# Designing an antibody Fv against an Algoriphagus response regulator receiver domain-containing protein

Target sequence: MSDTKKILVGEDSSVIINLTKSVLAFENYQMKAARNGKQVLDMLDKEDFDLILMDISMPVMDGALCTQEIRKLEDEKKSKIPIIAISGNVHNYTMDELRKFGFDDFIQKPLDFDKVLATVKKHLN

Starting Fv, with VH and VL each numbered sequentially: VH: EVQLQESGPGLVKPGGSLSLSCAASGFTFSDYWMSWVRQTPERGLEWVAYIRVSGETRYAPSTVKGRFTVSRDNAKNTLYLQMNSLTSEDTAVYYCAARPSQQPTVREYWGQGTLVTVSS VL: DIQMTQSPASLSASVGDRVTITCRASENVDNILAWYQQKPGKSPKLLVYNANTLEEGVPSRFSGSGSGTDFSLTISSLQPEDFATYYCQHGKGGPFTFGSGTKLEIK

Predicted starting complex, target first:
């Protein structure tokens, strides 16, 4: 019943998951975590989310492949969800390459918490 | 080597104003969110305000109710708290604290506190 | 405001004892809960954040647990330097309310 924004985080590091959860909580954003791209897809099938923070480098199914699969979903509410890339090697990609994967924005590691909050706010309706 | 030093103790009459400062050294000030926390024996620890590196602020709404303003000067590595319309209930030890705003830093720093007394 | 209820208010124990103190939130705070230690005349020191994650340099005899509304801090083998007051604090939205504290005295 609340307007609380719900964010799905695809990230395999428990340290980064916990830090991200704490940062998002400052703005009262609700968070759930998935540890690989398959888990991201499974959670999207079961629940609604307002935004995804997606680490590109994850085991099993990486974040770029996961994002491409999300953009193929027939449910437009889910296939058009804002997806923000997170990577320690974002400088290895052009913006055109990131957009071709289906990402709407990016955040480079190590995480700057003000940049995380600003980027999330920018893409939330 | 890390230091947070609040301004010296202050005595102020009810209805008065006081400005606190917190000087930081030994770390990169602009990488930290800063906060004020106060403490009394009766009420314990009470969060007052924080200010992000960006300058965005948040206040304890029921406690300060528009009377306090937090600010920071990143060039001077200094945190400020302007307190107006003080009452005896604002008497407390005031701490400044620094919380990391970037990974991998997780260490939190606190000053030693400064006493503010609001008394006639 | 989310109220934080700590118990007990004070506790006496011997060196080597296992000690547990508790904190209850009036609303769900997920796992966004911290524990602080404060020794007389000193400022608070962060021990645990996100309910169960130890701050760097904190001895492994400290552990935190819980989620939602019920949390605890455990010291598995009490040491003389653990004499202090312990506070919990939630970090979910504002205000970031502290508990009332638990004073731990060592016999």
């Amino acid at each position: 019943m609340s307007d609380t924004k719900k964010i799905l985080v695809g990230e395999d590091s428990s340290v980064i998951i916990n830090l991200t959860k704490s940062v998002l909580a400052f703005e009262n954003y609700q968070m759930k975590a998935a540890r690989n791209g398959k888990q991201v897809l499974d959670m999207l099938d079961k629940e609604d989310f307002d935004l995804i923070l997606m680490d590109i480098s994850m085991p099993v199914m990486d974040g770029a492949l996961c994002t491409q699969e999300i953009r193929k979903l027939e449910d437009e509410k889910k296939s058009k969800i804002p997806i923000i890339a997170i990577s320690g090697n974002v400088h290895n990609y052009t913006m055109d390459e990131l957009r071709k994967f289906g990402f709407d924005d990016f955040i480079q590691k190590p995480l700057d918490f003000d940049k995380v909050l600003a980027t999330v706010k920018k893409h939330l309706n | 080597e890390v230091q947070l030093q609040e301004s010296g103790p202050g005595l102020v009459k009810p209805g008065g104003s006081l400005s606190l400062s917190c000087a930081a050294s030994g770390f990169t000030f602009s990488d930290y969110w800063m906060s004020w926390v106060r403490q009394t024996p009766e009420r314990g620890l009470e969060w007052v305000a924080y200010i992000r590196v960006s300058g965005e602020t948040r206040y304890a709404p029921s406690t300060v109710k528009g009377r306090f303003t937090v600010s920071r000067d990143n060039a001077k590595n200094t945190l400020y708290l302007q307190m107006n319309s003080l009452t005896s209930e604002d008497t407390a030890v005031y701490y400044c604290a620094a919380r990391p705003s970037q990974q991998p830093t997780v260490r939190e720093y606190w000053g030693q506190g400064t006493l503010v007394t609001v008394s006639s | 405001d989310i109220q934080m209820t700590q118990s007990p208010a004070s506790l006496s124990a011997s060196v080597g004892d296992r000690v547990t103190i508790t904190c209850r939130a009036s609303e769900n705070v997920d796992n966004i809960l911290a524990w602080y230690q404060q020794k007389p005349g000193k400022s608070p020191k962060l021990l645990v954040y996100n309910a169960n994650t130890l701050e760097e340099g904190v001895p492994s005899r400290f552990s935190g647990s819980g989620s939602g509304t019920d949390f605890s801090l455990t010291i598995s083998s009490l040491q003389p330097e653990d004499f202090a007051t312990y506070y919990c604090q939630h970090g979910k939205g504002g205000p970031f309310t502290f508990g009332s504290g638990t004073k731990l005295e060592i016999k």

All structures and outcomes here come from computer predictions, not measurements.

## VH R52L and VL G93D

Will these swaps let the binder engage the target more strongly? VH Arg52 forms salt bridges with target Glu27 and Asp114 and rests against Leu117. VL Gly93 makes a backbone hydrogen bond with target Ala25.

No, predicted binding is far weaker, and no reliable pose emerges. Leucine cannot pair with the two acids, a plausible cause, though the new aspartate may also contribute.

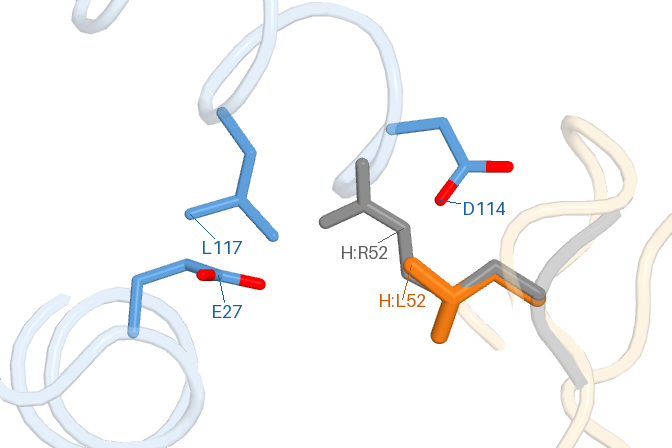
VH R52L overlaid on the earlier pose near target Glu27, Asp114 and Leu117, with the old side chain gray, the new one orange and target residues blue. Only one of the repeated predictions is pictured each time, with dashes for its possible hydrogen bonds; the text goes by what most predictions agree on, which may be fewer bonds.

## VH S101A, VL N31L and VL G91L

Does binding rise after these swaps? VH Ser101 bonds backbone to backbone with target Phe113. VL Asn31 hydrogen-bonds to target Lys21, and VL Gly91 only grazes target Ala25 and Phe26.

No, predicted binding stays about flat. Ala101 keeps the backbone bond, Leu31 loses steady contact and Leu91 remains marginal. The Ser101 and Asn31 side chains seem dispensable, but the starting design stays.

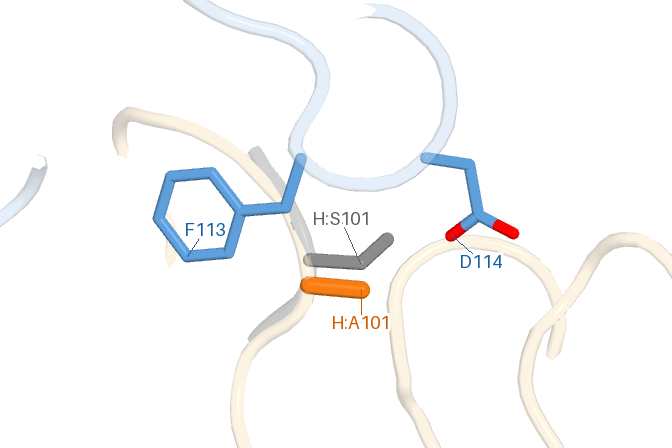
VH S101A beside target Phe113 and Asp114.

## VH R52A and S54G

What happens to affinity with this pair? VH Arg52 bridges target Glu27 and Asp114, while the backbone of VH Ser54 hydrogen-bonds to Asp114.

Predicted affinity falls sharply, leaving the binding pose uncertain. Glycine could still supply a backbone bond, so suspicion falls mainly on the lost arginine.

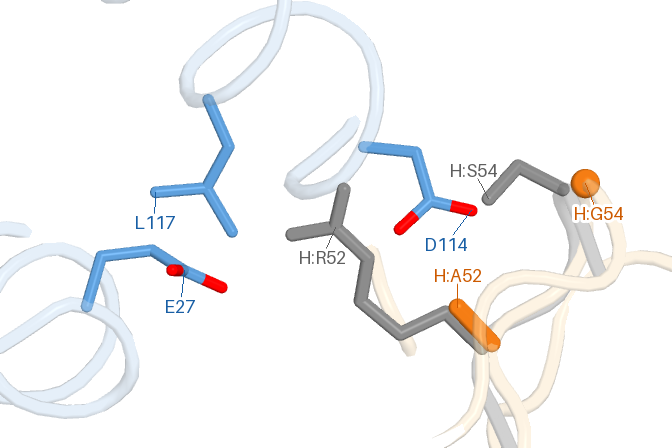
VH R52A and S54G overlaid on the earlier pose near target Glu27, Asp114 and Leu117.

## VH S54D, VH R58K and VL F96Y

Should these swaps be avoided? VH Ser54 bonds to target Asp114. VH Arg58 pairs with target Glu27 and hydrogen-bonds to the backbone of Phe26, whose side chain meets VL Phe96.

Not necessarily; they are predicted to be neutral and are not kept. Lys58 reproduces arginine's contacts, and Tyr96 adds a hydrogen bond to target Phe26's backbone. Asp54 keeps its backbone bond and packs against target Asp114, but brings like charges together. Small gains and costs may cancel.

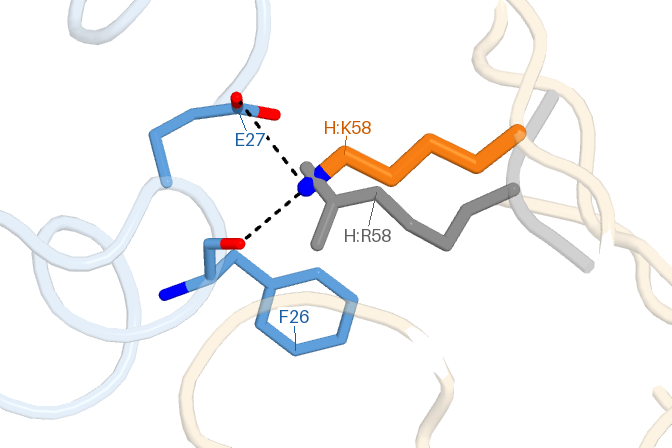
VH R58K beside target Phe26 and Glu27.

## VH W33F, Y50K and R52F

Will this trio strengthen the binder's hold? VH Trp33 lies against target Phe26, Phe113, Asp114 and Leu117 and hydrogen-bonds to Asp114. VH Tyr50 brushes target Phe26 and Glu27, and VH Arg52 supplies two salt bridges.

No, the predicted hold is much weaker, with no dependable pose. Neither phenylalanine side chain can donate a hydrogen bond, so target Asp114 probably loses two partners at once.

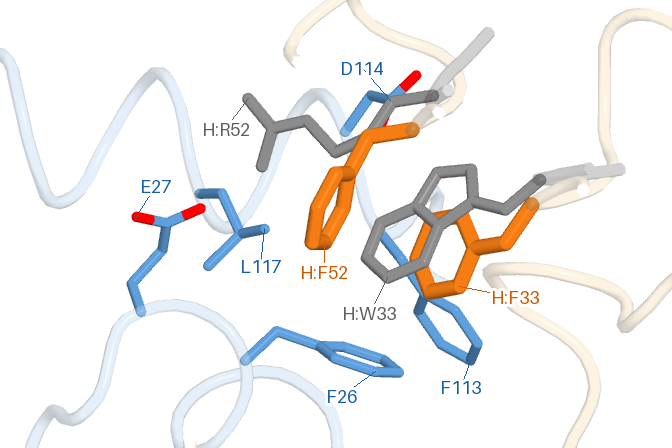
VH W33F and R52F overlaid on the earlier pose near target Phe26, Glu27, Phe113, Asp114 and Leu117.

## VH Q103R, VL N31T and VL G91D

Do these changes raise binding? VH Gln103 packs against target Leu111 and hydrogen-bonds to its backbone through both main chain and side chain. VL Asn31 contacts target Lys21, and VL Gly91 sits near target Phe26.

No, computed binding drops steeply, and the Fv cannot be placed reliably. Charges at 103 and 91 may suit their largely hydrophobic surroundings poorly.

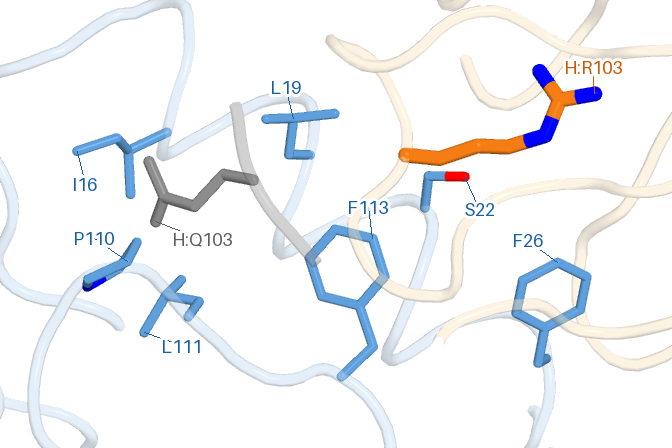
VH Q103R overlaid on the earlier pose near target Ile16, Leu19, Phe26, Leu111 and Phe113.

## VH W33E and S54K

How does affinity respond to these swaps? VH Trp33 covers target Phe26, Phe113 and Leu117, and both it and VH Ser54 hydrogen-bond to target Asp114.

Predicted affinity falls a long way, with no trustworthy pose. Glutamate would remove the broad aromatic surface and put a negative charge near target Asp114, though the lysine may share responsibility.

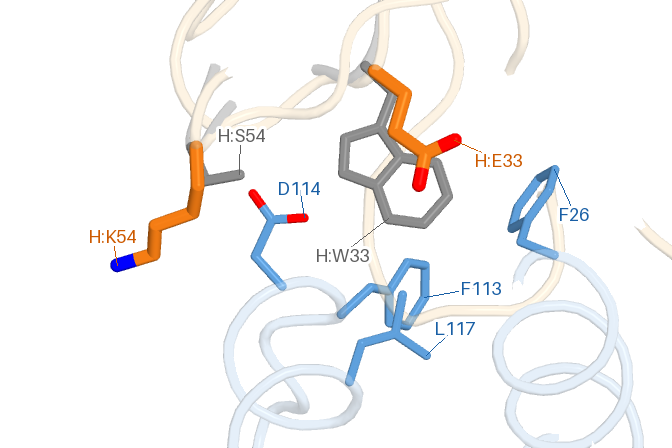
VH W33E and S54K overlaid on the earlier pose near target Phe26, Phe113, Asp114 and Leu117.

## VH S54D, VH R58Y and VL G91M

Is this combination one to avoid? VH Ser54 bonds to target Asp114, VH Arg58 to target Glu27 and the Phe26 backbone, and VL Gly91 hardly reaches Phe26.

No, it boosts predicted binding greatly, and all three swaps enter the best design so far. Tyr58 packs against target Phe26 and Glu27 and hydrogen-bonds to Glu27. Met91 also meets Phe26, while Asp54 behaves as before. Fuller burial of Phe26 is a likely reason, although no swap is tested alone.

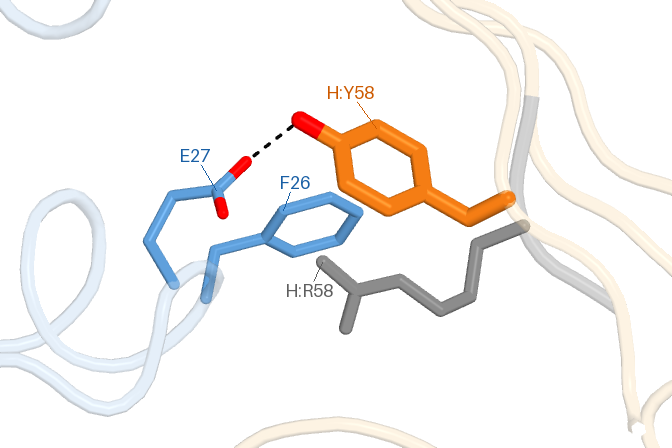
VH R58Y beside target Phe26 and Glu27.

## VH Y58H, VL D30R and VL F96V

Will these swaps tighten engagement? VH Tyr58 and VL Phe96 both press on target Phe26, with Tyr58 also bonding to Glu27. VL Asp30 touches target Lys21.

No, engagement is predicted to be far weaker, and the pose is uncertain. Smaller side chains may uncover target Phe26, and Arg30 may repel target Lys21.

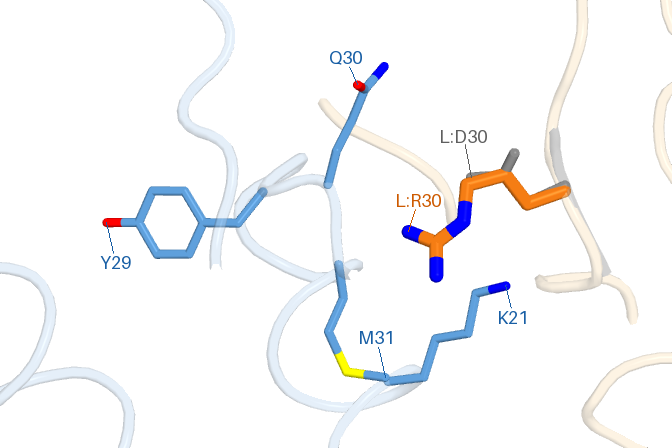
VL D30R overlaid on the earlier pose near target Lys21, Tyr29, Gln30 and Met31.

## VH Y58R, VH Q103F and VL N31E

Does binding increase with this set? VH Tyr58 contacts target Phe26 and Glu27. VH Gln103 lies against target Leu19 and Leu111, bonding to the latter's backbone. VL Asn31 now only skims target Asn18 and Lys21.

No, modelled binding falls heavily, with no reliable placement. Losing tyrosine's packing and glutamine's side-chain hydrogen bond could both matter.

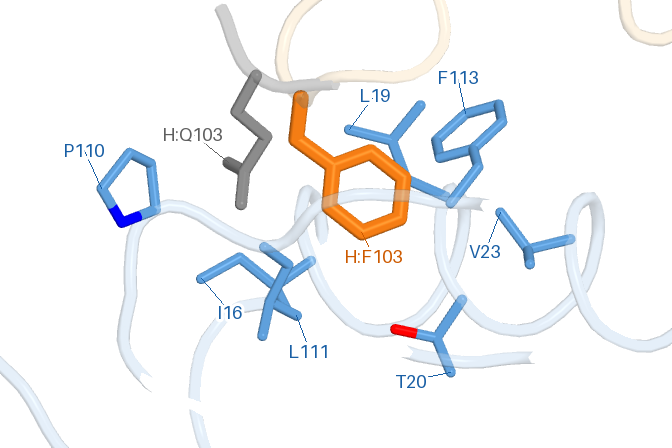
VH Q103F near target Ile16, Leu19, Pro110, Leu111 and Phe113.

## VH E56V, VL N31G and VL I32V

What do these swaps do to affinity? VH Glu56 forms a salt bridge with target Lys121. VL Asn31 is marginal, and VL Ile32 rests on target Lys21, Ser22 and Ala25.

Predicted affinity rises, and all three are carried forward. Val56 has no steady contact, Gly31 grazes target Lys21, and Val32 retains Lys21 and Ala25. Elsewhere, VH Thr105 reaches target Leu19, while VL Asp30 and Asn50 gain hydrogen bonds to target Lys21 and Asn18, respectively. Smaller side chains may let VL settle better against this helix.

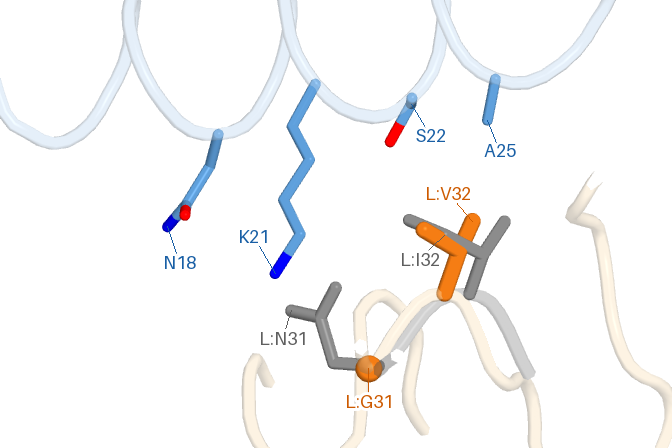
VL I32V and N31G beside target Asn18, Lys21, Ser22 and Ala25.

## VH S30N and VL Y49T

Should this pair be avoided? Neither VH Ser30 nor the framework residue VL Tyr49 steadily touches the target.

No, it improves predicted binding, and both swaps join the best design so far. Neither new residue makes steady contact. VL Val32 picks up target Ser22, while VL Thr53 and Lys92 lose target Asn18 and Asn28, respectively. These contacts do not explain the gain.

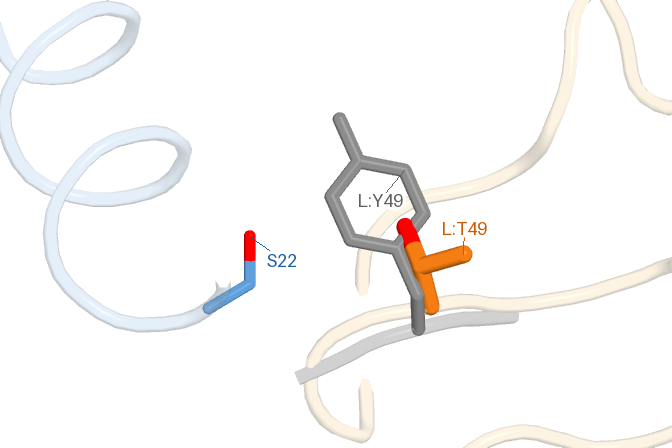
VL Y49T near target Ser22.

## VH P104A and VL N52D

Will these changes make the binder hold more strongly? VH Pro104 and VL Asn52 both lack steady target contacts.

No, the predicted strength is about the same, so neither is kept. The replacements also make no steady contact. Hydrogen bonds appear to target Asp112 and Ser22 as some packing on Phe113 and Ser22 disappears, perhaps an even trade.

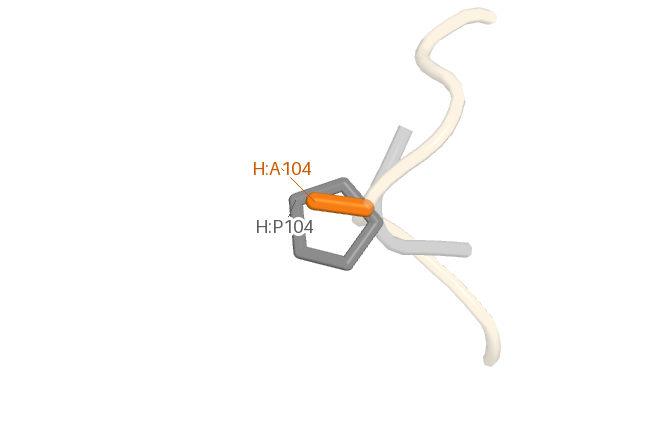
VH P104A, with no target residue close enough to be drawn.

## VH Y58R, VH V106W and VL V32I

Does binding go up after these swaps? VH Tyr58 packs against target Phe26 and Glu27, VH Val106 has no steady contact, and VL Val32 touches target Lys21, Ser22 and Ala25.

No, predicted binding falls substantially. Arg58 forms a salt bridge with target Glu27, but both this position and VH Tyr50 stop packing on Phe26. Ile32 loses target Ser22, and Trp106 finds no steady partner. Covering Phe26 seems worth more than the salt bridge, though the other swaps may contribute.

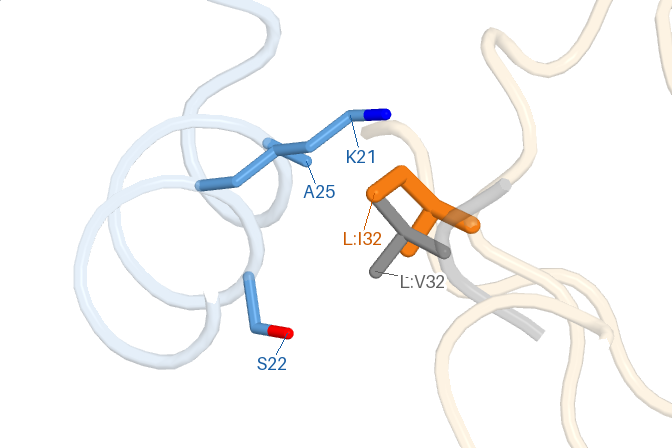
VL V32I beside target Lys21, Ser22 and Ala25.

## VH D54S and Q103Y

Where does affinity go with this pair? VH Asp54 bonds through its backbone to target Asp114 despite their like charges. VH Gln103 packs against target Leu19, Pro110 and Leu111 and bonds to the Leu111 backbone.

Predicted affinity falls. Ser54 removes the repulsion and adds a hydrogen bond to target Asp114. Tyr103 touches target Val15, Ile16 and Leu19, but loses the Pro110 and Leu111 packing and the side-chain bond. That loss is the likelier cause.

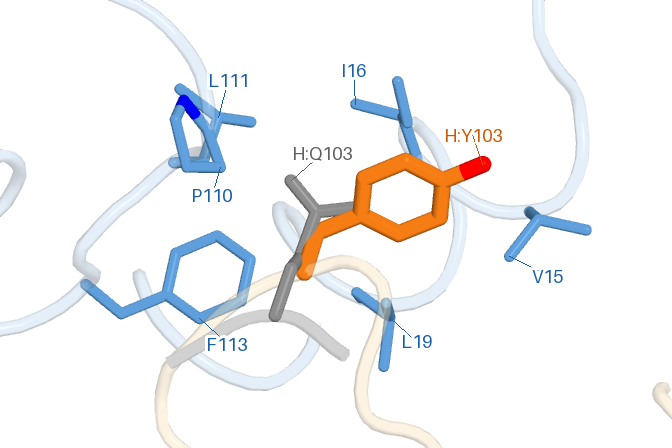
VH Q103Y near target Val15, Ile16, Leu19, Pro110, Leu111 and Phe113.

## VH Y50F, D54K and Q103N

Are these swaps best avoided? VH Tyr50 packs against target Phe26, VH Asp54 bonds to target Asp114, and VH Gln103 grips target Leu111.

Yes, predicted binding drops. Phe50 keeps its packing, but Lys54 loses the backbone bond and forms no salt bridge. Asn103 keeps target Leu19 and the main-chain bond to Leu111, yet seems too short for glutamine's other contacts.

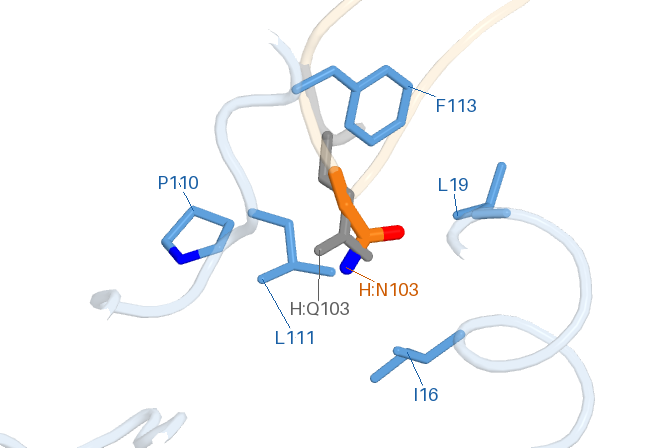
VH Q103N near target Ile16, Leu19, Pro110, Leu111 and Phe113.

## What this target wants from a binder

The best design overall carries VH S30N, S54D, E56V and R58Y with VL N31G, I32V, Y49T and G91M. It has a confidently modelled interface and is predicted to bind far better than the start.

Final sequence: VH: EVQLQESGPGLVKPGGSLSLSCAASGFTFNDYWMSWVRQTPERGLEWVAYIRVDGVTYYAPSTVKGRFTVSRDNAKNTLYLQMNSLTSEDTAVYYCAARPSQQPTVREYWGQGTLVTVSS VL: DIQMTQSPASLSASVGDRVTITCRASENVDGVLAWYQQKPGKSPKLLVTNANTLEEGVPSRFSGSGSGTDFSLTISSLQPEDFATYYCQHMKGGPFTFGSGTKLEIK

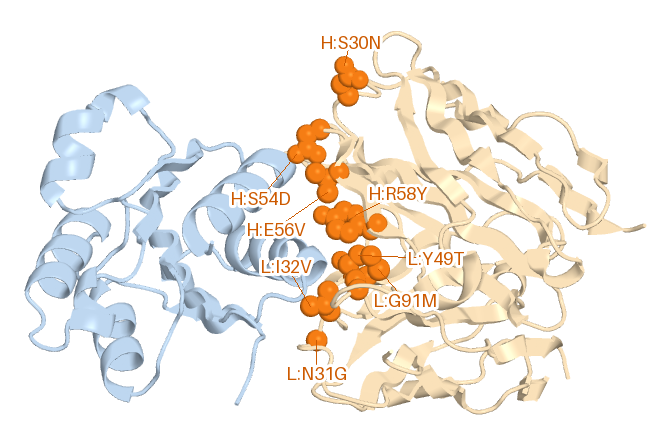
The final complex, with the target pale blue, the binder pale orange and side chains that differ from the start as orange spheres.

The predictions favor surrounding target Phe26 with aromatic and hydrophobic side chains: VH Trp33, Tyr50 and Tyr58, and VL Met91 and Phe96. They favor a long, positive VH Arg52 between target Glu27 and Asp114, with Trp33 and the backbone of VH 53 and 54 also bonding to Asp114. VH 101 and 103 pair with the target backbone at Phe113 and Leu111, and glutamine appears to have the right reach and polarity at 103. Small residues at VL 31 and 32 seem to suit the helix from target Asn18 to Ala25.

Although swaps always come in groups, the predictions argue against replacing VH Trp33, Arg52, Tyr58 or Gln103, and against adding charge beside the hydrophobic patch. They also caution against preserving a salt bridge at the expense of packing around target Phe26.